Side-chain swaps in a minibinder for a Pseudomonas cupin

The target is a Cupin 2 conserved barrel domain-containing protein from Pseudomonas.

Target sequence: MKAIPIQAVLDGIPKPHPFAPACAELQPVAPFQPGPATVQLGHLDGEGPWQRHPEGDALLQVLEGEMEISLLAVIGLVREPLPAGSLYVVPRGLWYRLEAKAASILAVLPEKGESERSAYPLRVERSA

Starting binder sequence: DPDEPARILKAILSSDQFTTLVRMLTDMNMNGDLALLKKVKKFKKKLRKLISDLSGKKQKAVMDAVDQALKNYYAEAEANGVDMPILRQ

This is the structural model for those sequences.
């Protein structure tokens, strides 16, 4: 679970030959099984809620700015930087929270999801 | 430091092994119920296979960090009123 630096990966893939037919051979970079999902665009400035998608993976792509993702697992909290031009796959069922200073993102999010604004998702926030 | 096990595991495991471990733990956690001890046994058996290529010292460090993380998880769940079976090693 590391951010994929898109341009660095592209730099390592041979460009099409000028005399070859325009036929792209795409390279796999990560497994991704979102199930029913939507493609979303948005801006983030500050901290988002804790989220998880029990039935599918989420994909995040940082277009502008930079983000940090926090991942809460049984083994503890893991933080990963998401610089501009990076791609990240969040495994299904994993609680995550995004934080940014003026980032733009593209996301592929499973239709089913949970969100939580408390400090730890094991505590259910009671509605007033 | 409740996050030390995660740092140890991330330092010792390859990115693919760490991702596999986190997916296994997340799946186990989402299906918690009365059979948790049996799930822990099956999980640890799969984990030993995953890390079988590591040195014996690294394998022990991995298993110790996982065991510590599971204890911390159950202690926190109990403090928040979640009724969980007690893990025994």
């Amino acid at each position: 679970m590391k951010a994929i630096p898109i341009q660095a990966v592209l730099d390592g893939i041979p460009k099409p030959h000028p005399f070859a037919p325009a036929c792209a051979e795409l390279q796999p970079v990560a497994p991704f099984q979102p199930g029913p999902a939507t493609v979303q665009l948005g801006h983030l400035d500050g901290e988002g809620p804790w989220q998880r998608h029990p039935e599918g993976d989420a994909l995040l792509q940082v277009l502008e700015g930079e983000m940090e993702i926090s991942l809460l697992a049984v083994i503890g909290l893991v933080r990963e930087p998401l610089p501009a031009g990076s791609l990240y796959v969040v495994p299904r069922g994993l609680w995550y929270r995004l934080e940014a200073k003026a980032a733009s993102i593209l996301a592929v999010l499973p239709e089913k999801g949970e969100s939580e604004r408390s400090a730890y998702p094991l505590r259910v926030e009671r509605s007033a | 430091d409740p996050d030390e096990p995660a740092r140890i595991l991330k330092a010792i495991l390859s990115s693919d092994q760490f991702t596999t471990l986190v997916r296994m733990l997340t799946d186990m956690n989402m299906n918690g119920d009365l059979a948790l001890l049996k799930k822990v046994k099956k999980f640890k058996k799969k984990l030993r296979k995953l890390i079988s290529d590591l040195s014996g010292k690294k394998q022990k460090a991995v298993m110790d960090a996982v065991d510590q993380a599971l204890k911390n998880y159950y202690a926190e769940a109990e403090a928040n009123g979640v009724d969980m079976p007690i893990l025994r090693q």

Every structure and every effect on binding described here comes from computation, not from experiment.

1. Problem: What does Arg23Phe, in helix 2 of the starting binder, do to predicted affinity? Solution: It decreases. Arg23 forms a salt bridge with target Asp57 and rests against target Pro91, although it also lies near the like charge of target Arg92. With phenylalanine, the binder cannot be placed reliably. The salt bridge is probably worth more than relief from the repulsion, and the starting design remains the running best.

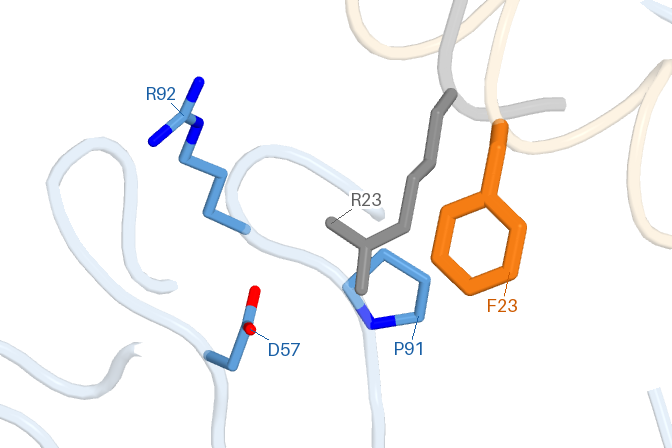
Arg23Phe, with the old side chain in gray, the new one in orange, and target Asp57, Pro91 and Arg92 in blue. Each close-up shows one of several predicted models, with close polar atoms joined by dashes; the text counts only contacts that most of the models share.

2. Problem: How does the binder respond to Lys10Ile in helix 1? Solution: Computed binding goes down sharply. Lys10 lies against target Val78 and pairs its charge with target Glu80. Isoleucine offers hydrocarbon but no charge, and the modelled complex becomes uncertain, which suggests that the charge pair helps anchor this helix.

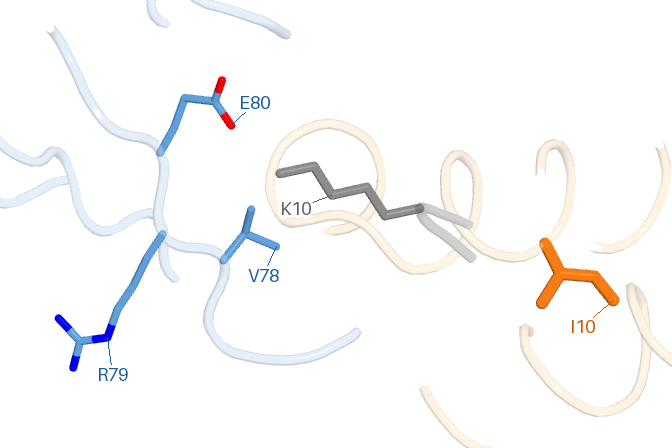
Lys10Ile, overlaid on the earlier pose, with target Val78, Arg79 and Glu80.

3. Problem: What follows from Tyr73Leu in the binder's helix 4? Solution: There is a large predicted loss. Tyr73 has no consistent contact with the target in the starting design, yet the leucine variant has no dependable binding position. The contacts do not explain this result.

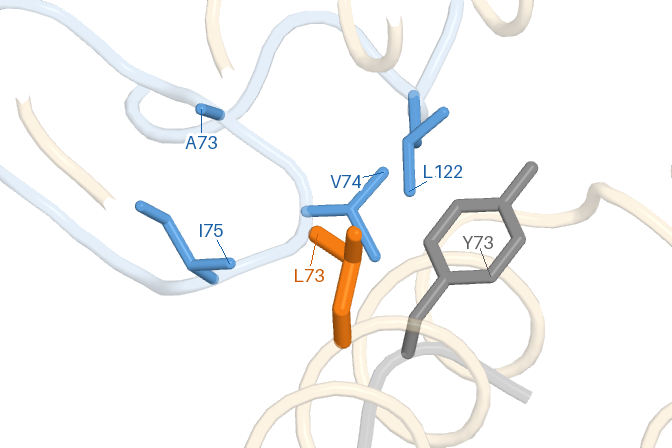
Tyr73Leu, overlaid on the earlier pose, with target Ala73, Val74, Ile75 and Leu122.

4. Problem: Leu25Lys puts a charge into the binder's helix 2. Which way does predicted binding move? Solution: It is weaker. Leu25 makes a hydrophobic contact with target Val74, whereas the lysine variant cannot be docked with confidence. A charged group is probably costly beside this nonpolar loop residue.

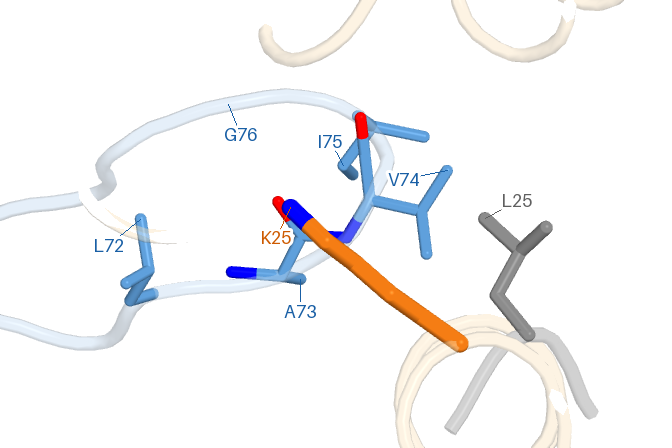
Leu25Lys, overlaid on the earlier pose, with target Leu72 through Gly76.

5. Problem: What happens with Ala69Phe in the binder's helix 4? Solution: Predicted affinity increases. Alanine only grazes target Val74 and Ile75, while the ring presses against both. Elsewhere, binder Phe18 gains contact with target Val78, binder Tyr73 meets target Val124, and binder Asn29 hydrogen bonds to the backbone of target Arg123. In this setting the benefit may come from the ring, the accompanying contacts, or both. The design with Ala69Phe becomes the running best.

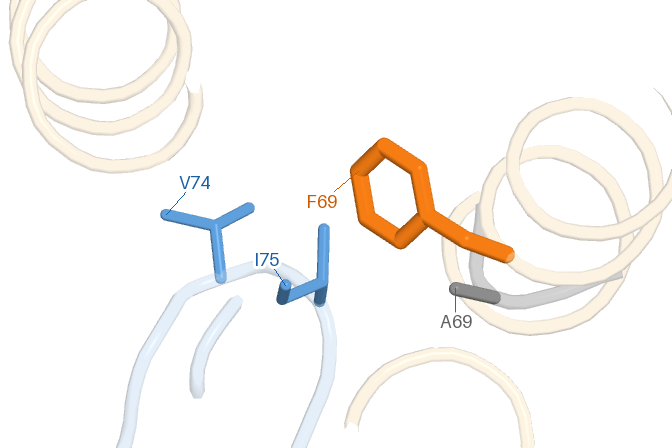
Ala69Phe beside target Val74 and Ile75.

6. Problem: With Phe69 in place, how does Tyr73Met in helix 4 fare? Solution: Computed binding goes down. Binder Tyr73 now sits against target Val74 and Val124, but methionine only brushes Val124. Binder Glu76 also loses its salt bridge and hydrogen bond to target Arg123. The broad ring seems to span two target loops in a way that a slender chain cannot.

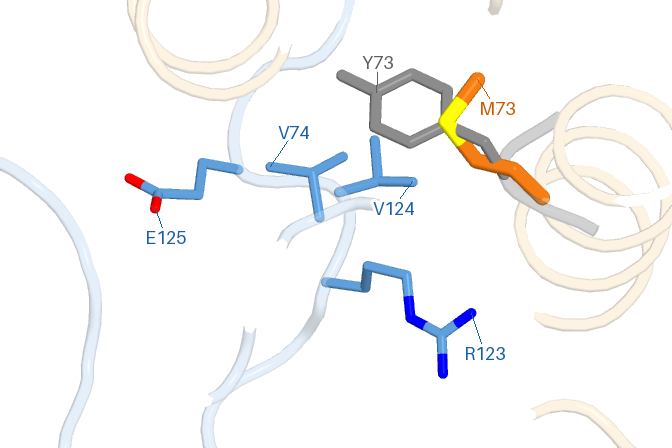
Tyr73Met with target Val74, Arg123, Val124 and Glu125.

7. Problem: What about Tyr73Arg at the same binder position? Solution: Predicted binding is weaker than for the running best. Arginine makes only glancing contact with target Val74, Val124 and Glu125, and binder Asn29 and Glu76 lose their hydrogen bonds to the backbone of target Arg123. A nearby opposite charge apparently cannot replace the fit of a ring against two valines.

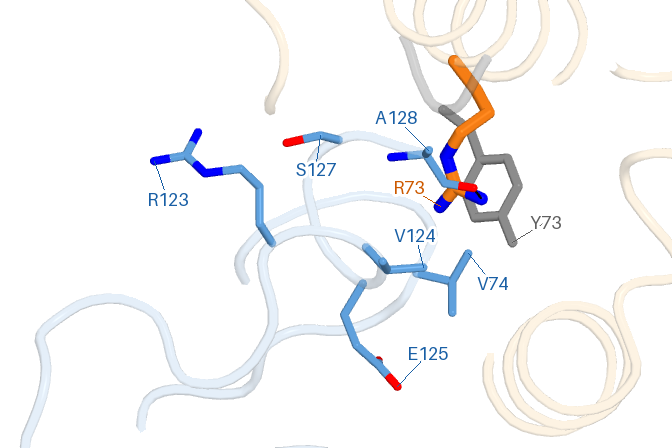
Tyr73Arg with target Val74, Arg123, Val124 and Glu125.

8. Problem: What is the effect of Asn29His in the binder's helix 2? Solution: The swap brings a predicted loss. Histidine keeps the contact with target Val74 but drops the hydrogen bond to the backbone of target Arg123, and binder Glu76 loses its polar links to that arginine too. Histidine can form hydrogen bonds, so the likely difficulty is its size and geometry.

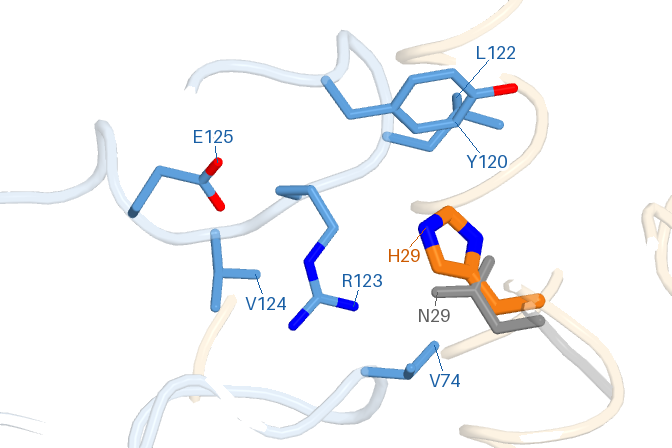
Asn29His with target Val74, Tyr120 and Leu122 through Glu125.

9. Problem: Asn29Asp keeps the shape of this binder residue and changes its charge. What results? Solution: Predicted affinity decreases greatly. Where asparagine touches target Val74 and bonds to the backbone of target Arg123, aspartate leaves the binder's placement in doubt. An amide can donate a hydrogen bond to a backbone carbonyl and a carboxylate cannot, which may account for the difference.

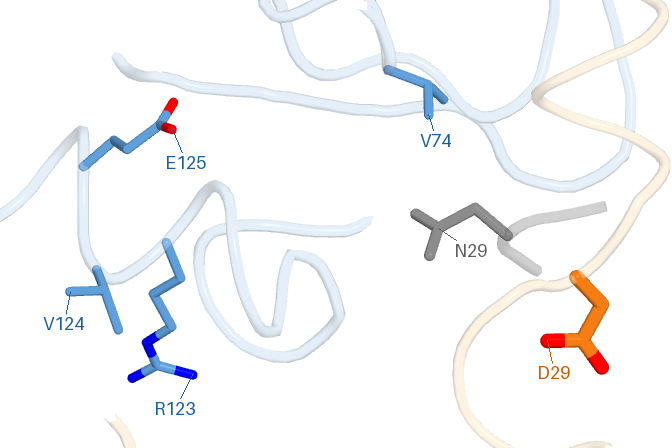
Asn29Asp with target Val74, Arg123, Val124 and Glu125.

10. Problem: How does Thr19Arg, in the binder's helix 2, compare with the running best? Solution: Its predicted binding is much weaker. Thr19 nestles against target Met1 and hydrogen bonds to its backbone. No trustworthy arrangement emerges with arginine, perhaps because a long, charged side chain cannot reproduce that close fit.

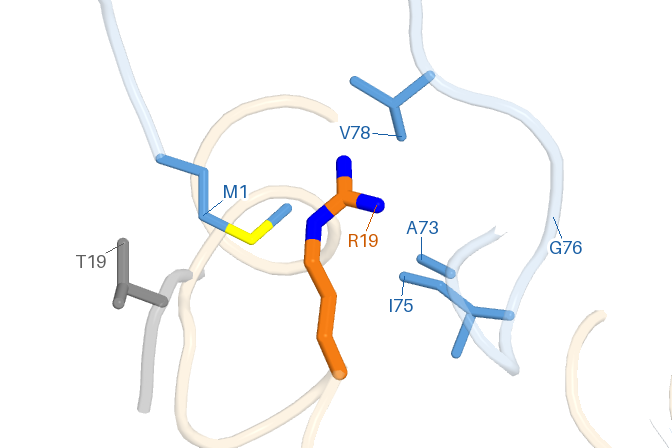
Thr19Arg, overlaid on the earlier pose, with target Met1, Ala73, Ile75, Gly76 and Val78.

11. Problem: What happens with Ala77Tyr in the binder's helix 4? Solution: Computed binding goes down. Alanine sits against target Val124, while tyrosine finds no lasting target contact. Binder Tyr73 loses target Val74 and Val124, and binder Asn29 loses its bond to target Arg123. The extra bulk seems to disturb this patch, and new contacts from binder Pro5 and Leu25 to target Ile75 do not make up for it.

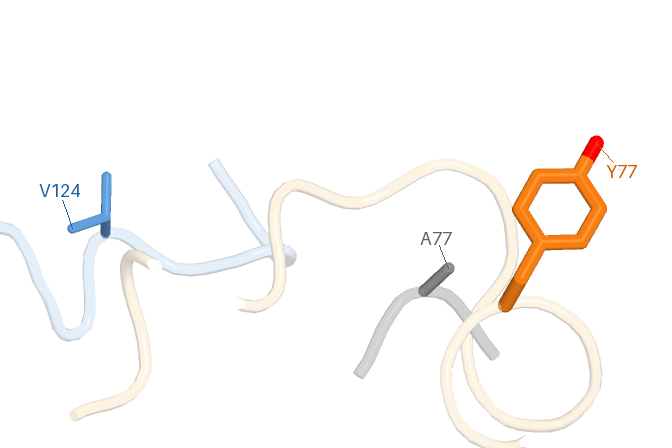
Ala77Tyr beside target Val124.

12. Problem: Thr26Glu puts a charge into the binder's helix 2. Which way does predicted binding move? Solution: It is stronger. Threonine touches target Gly93 and Leu94. Glutamate keeps Leu94, reaches target Ala73 and Val74, and hydrogen bonds to the Val74 backbone. Its length plausibly lets the carboxylate accept a bond from a backbone NH while its stem lies along nonpolar neighbors. Binder Lys10, Leu13 and Ser15 also engage target Lys2, although binder Asp27 loses its salt bridge to target Arg92. The running best is now Ala69Phe + Thr26Glu.

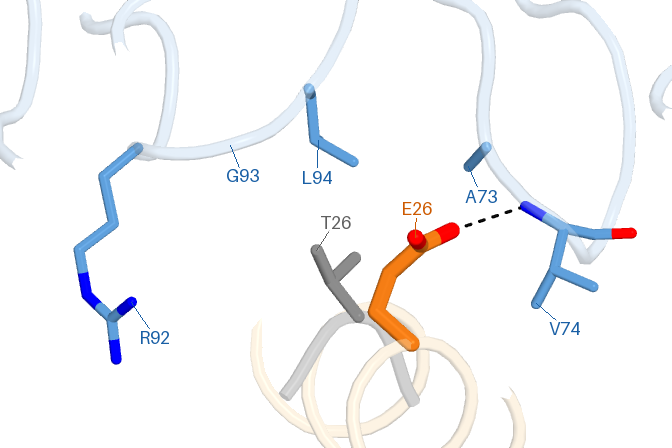
Thr26Glu with target Ala73, Val74, Arg92, Gly93 and Leu94.

13. Problem: With Glu26 in place, what comes of Phe69Ala, which restores the binder's original helix 4 residue? Solution: There is a predicted gain. Alanine gives up target Val74 but still contacts target Ile75. Binder Ala6 gains a backbone-to-backbone hydrogen bond with Ile75, and binder Phe18 meets the same residue. Binder Lys10 trades its contacts with target Lys2 and Val78 for a bond to the backbone of target Arg79. Once Glu26 holds the loop, the smaller residue may let the binder settle more favorably. The new running best carries Thr26Glu alone.

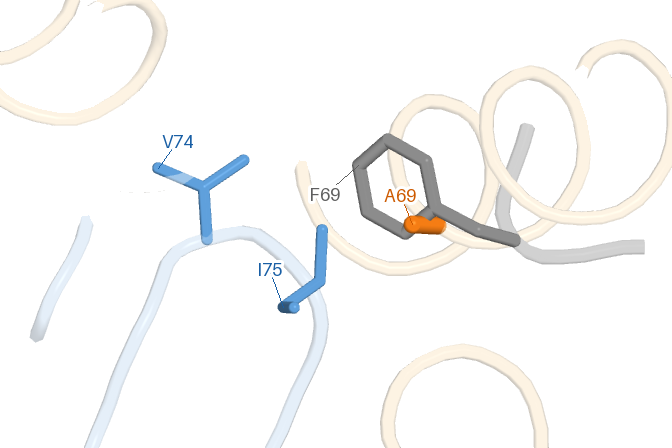
Phe69Ala beside target Val74 and Ile75.

14. Problem: What does Asn72Glu do in the binder's helix 4? Solution: Predicted affinity is essentially unchanged. Both side chains only skim target Arg123, and glutamate forms no salt bridge with it. Merely placing an opposite charge nearby appears to be insufficient, and the swap is not kept.

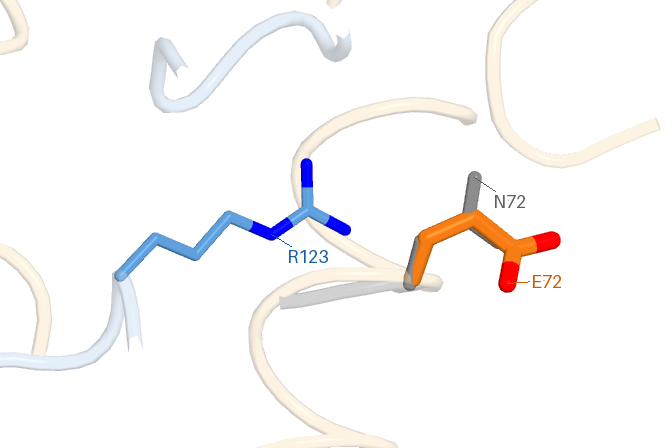
Asn72Glu beside target Arg123.

15. Problem: How does the binder respond to Asn29Arg in helix 2? Solution: Computed binding goes down steeply. In the running best, Asn29 hydrogen bonds to the backbones of target Arg123 and Glu125. Arginine retains contact with target Val74 but loses those bonds and approaches the like charge of target Arg52. The binder shifts, and its Glu26 no longer bonds to the Val74 backbone. Bulk and repulsion probably both contribute.

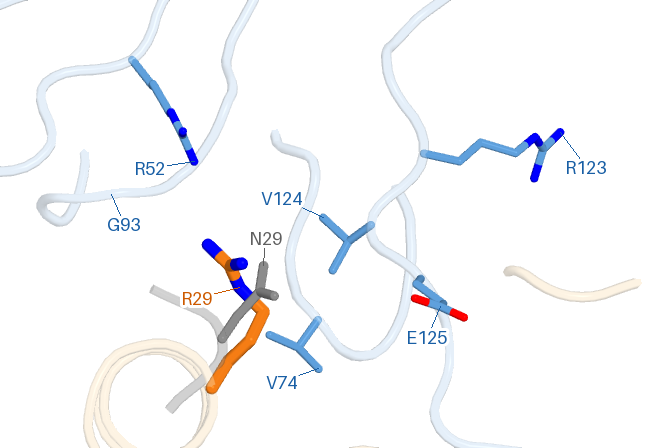
Asn29Arg with target Arg52, Val74, Gly93 and Arg123 through Glu125.

16. Problem: What is the effect of Leu34Tyr, in a binder loop? Solution: Predicted affinity decreases. Either side chain lies against target Val74, but with tyrosine present, binder Glu26 picks up target Gly93 and loses its hydrogen bond to the Val74 backbone. The cost may therefore be indirect, with the larger ring unsettling a neighbor's bond.

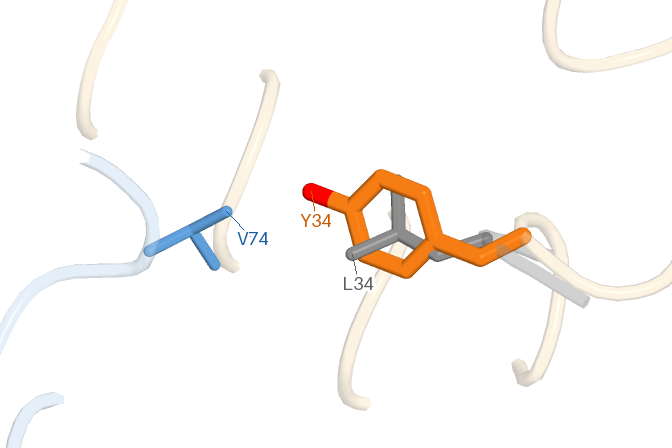
Leu34Tyr beside target Val74.

17. Problem: What follows from Ala77Gly in the binder's helix 4? Solution: Computed binding stays about level. Without the methyl group, contact with target Val124 becomes marginal, so that contact seems to contribute little. Set beside Ala77Tyr, this suggests that the position mainly needs to stay small. The running best keeps alanine.

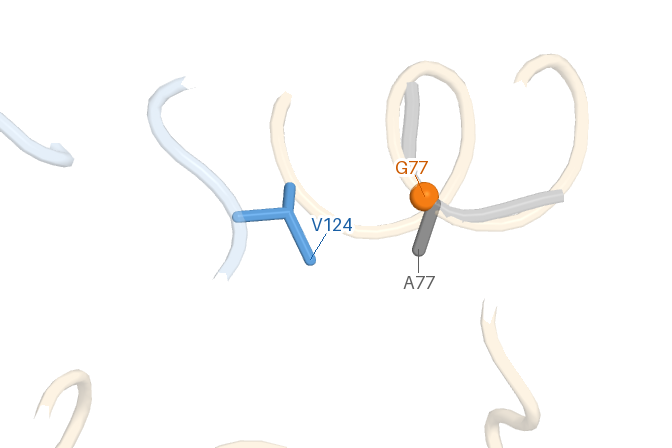
Ala77Gly beside target Val124.

The best design overall is design 13. It differs from the start only by Thr26Glu, yet its predicted binding is far stronger, and its interface is modelled with confidence.

Final binder sequence: DPDEPARILKAILSSDQFTTLVRMLEDMNMNGDLALLKKVKKFKKKLRKLISDLSGKKQKAVMDAVDQALKNYYAEAEANGVDMPILRQ

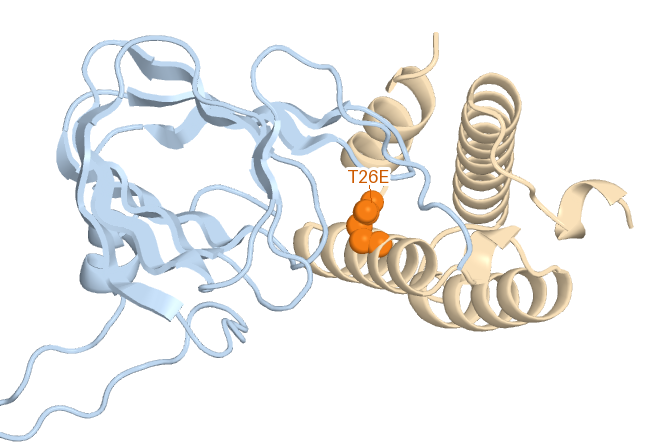
The whole final complex, with the target in pale blue, the binder in pale orange and the Thr26Glu side chain as orange spheres.

What does this target want from a binder? The predictions favor nonpolar contact around target Val74 and Ile75, together with well-placed hydrogen bonds to the target's loop backbones. On binder helix 2, that means glutamate at 26 to reach the Val74 backbone, and asparagine at 29 for the backbones of target Arg123 and Glu125. The same helix does best with a compact, polar Thr19 at target Met1, a hydrophobic Leu25 at target Val74, and a positive Arg23 at target Asp57. On helix 1, binder Lys10 supplies the partner for target Glu80. On helix 4, the ring of binder Tyr73 spans target Val74 and Val124, while binder Glu76, itself untested, pairs with target Arg123.

The predictions also favor small residues at binder position 77 and, once Glu26 is present, at 69, as well as leucine over tyrosine at 34. They disfavor trading the binder's charges at 10 and 23 for hydrophobic groups, placing long positive side chains at 19, 25, 29 or 73, and giving up either the amide at 29 or the ring at 73.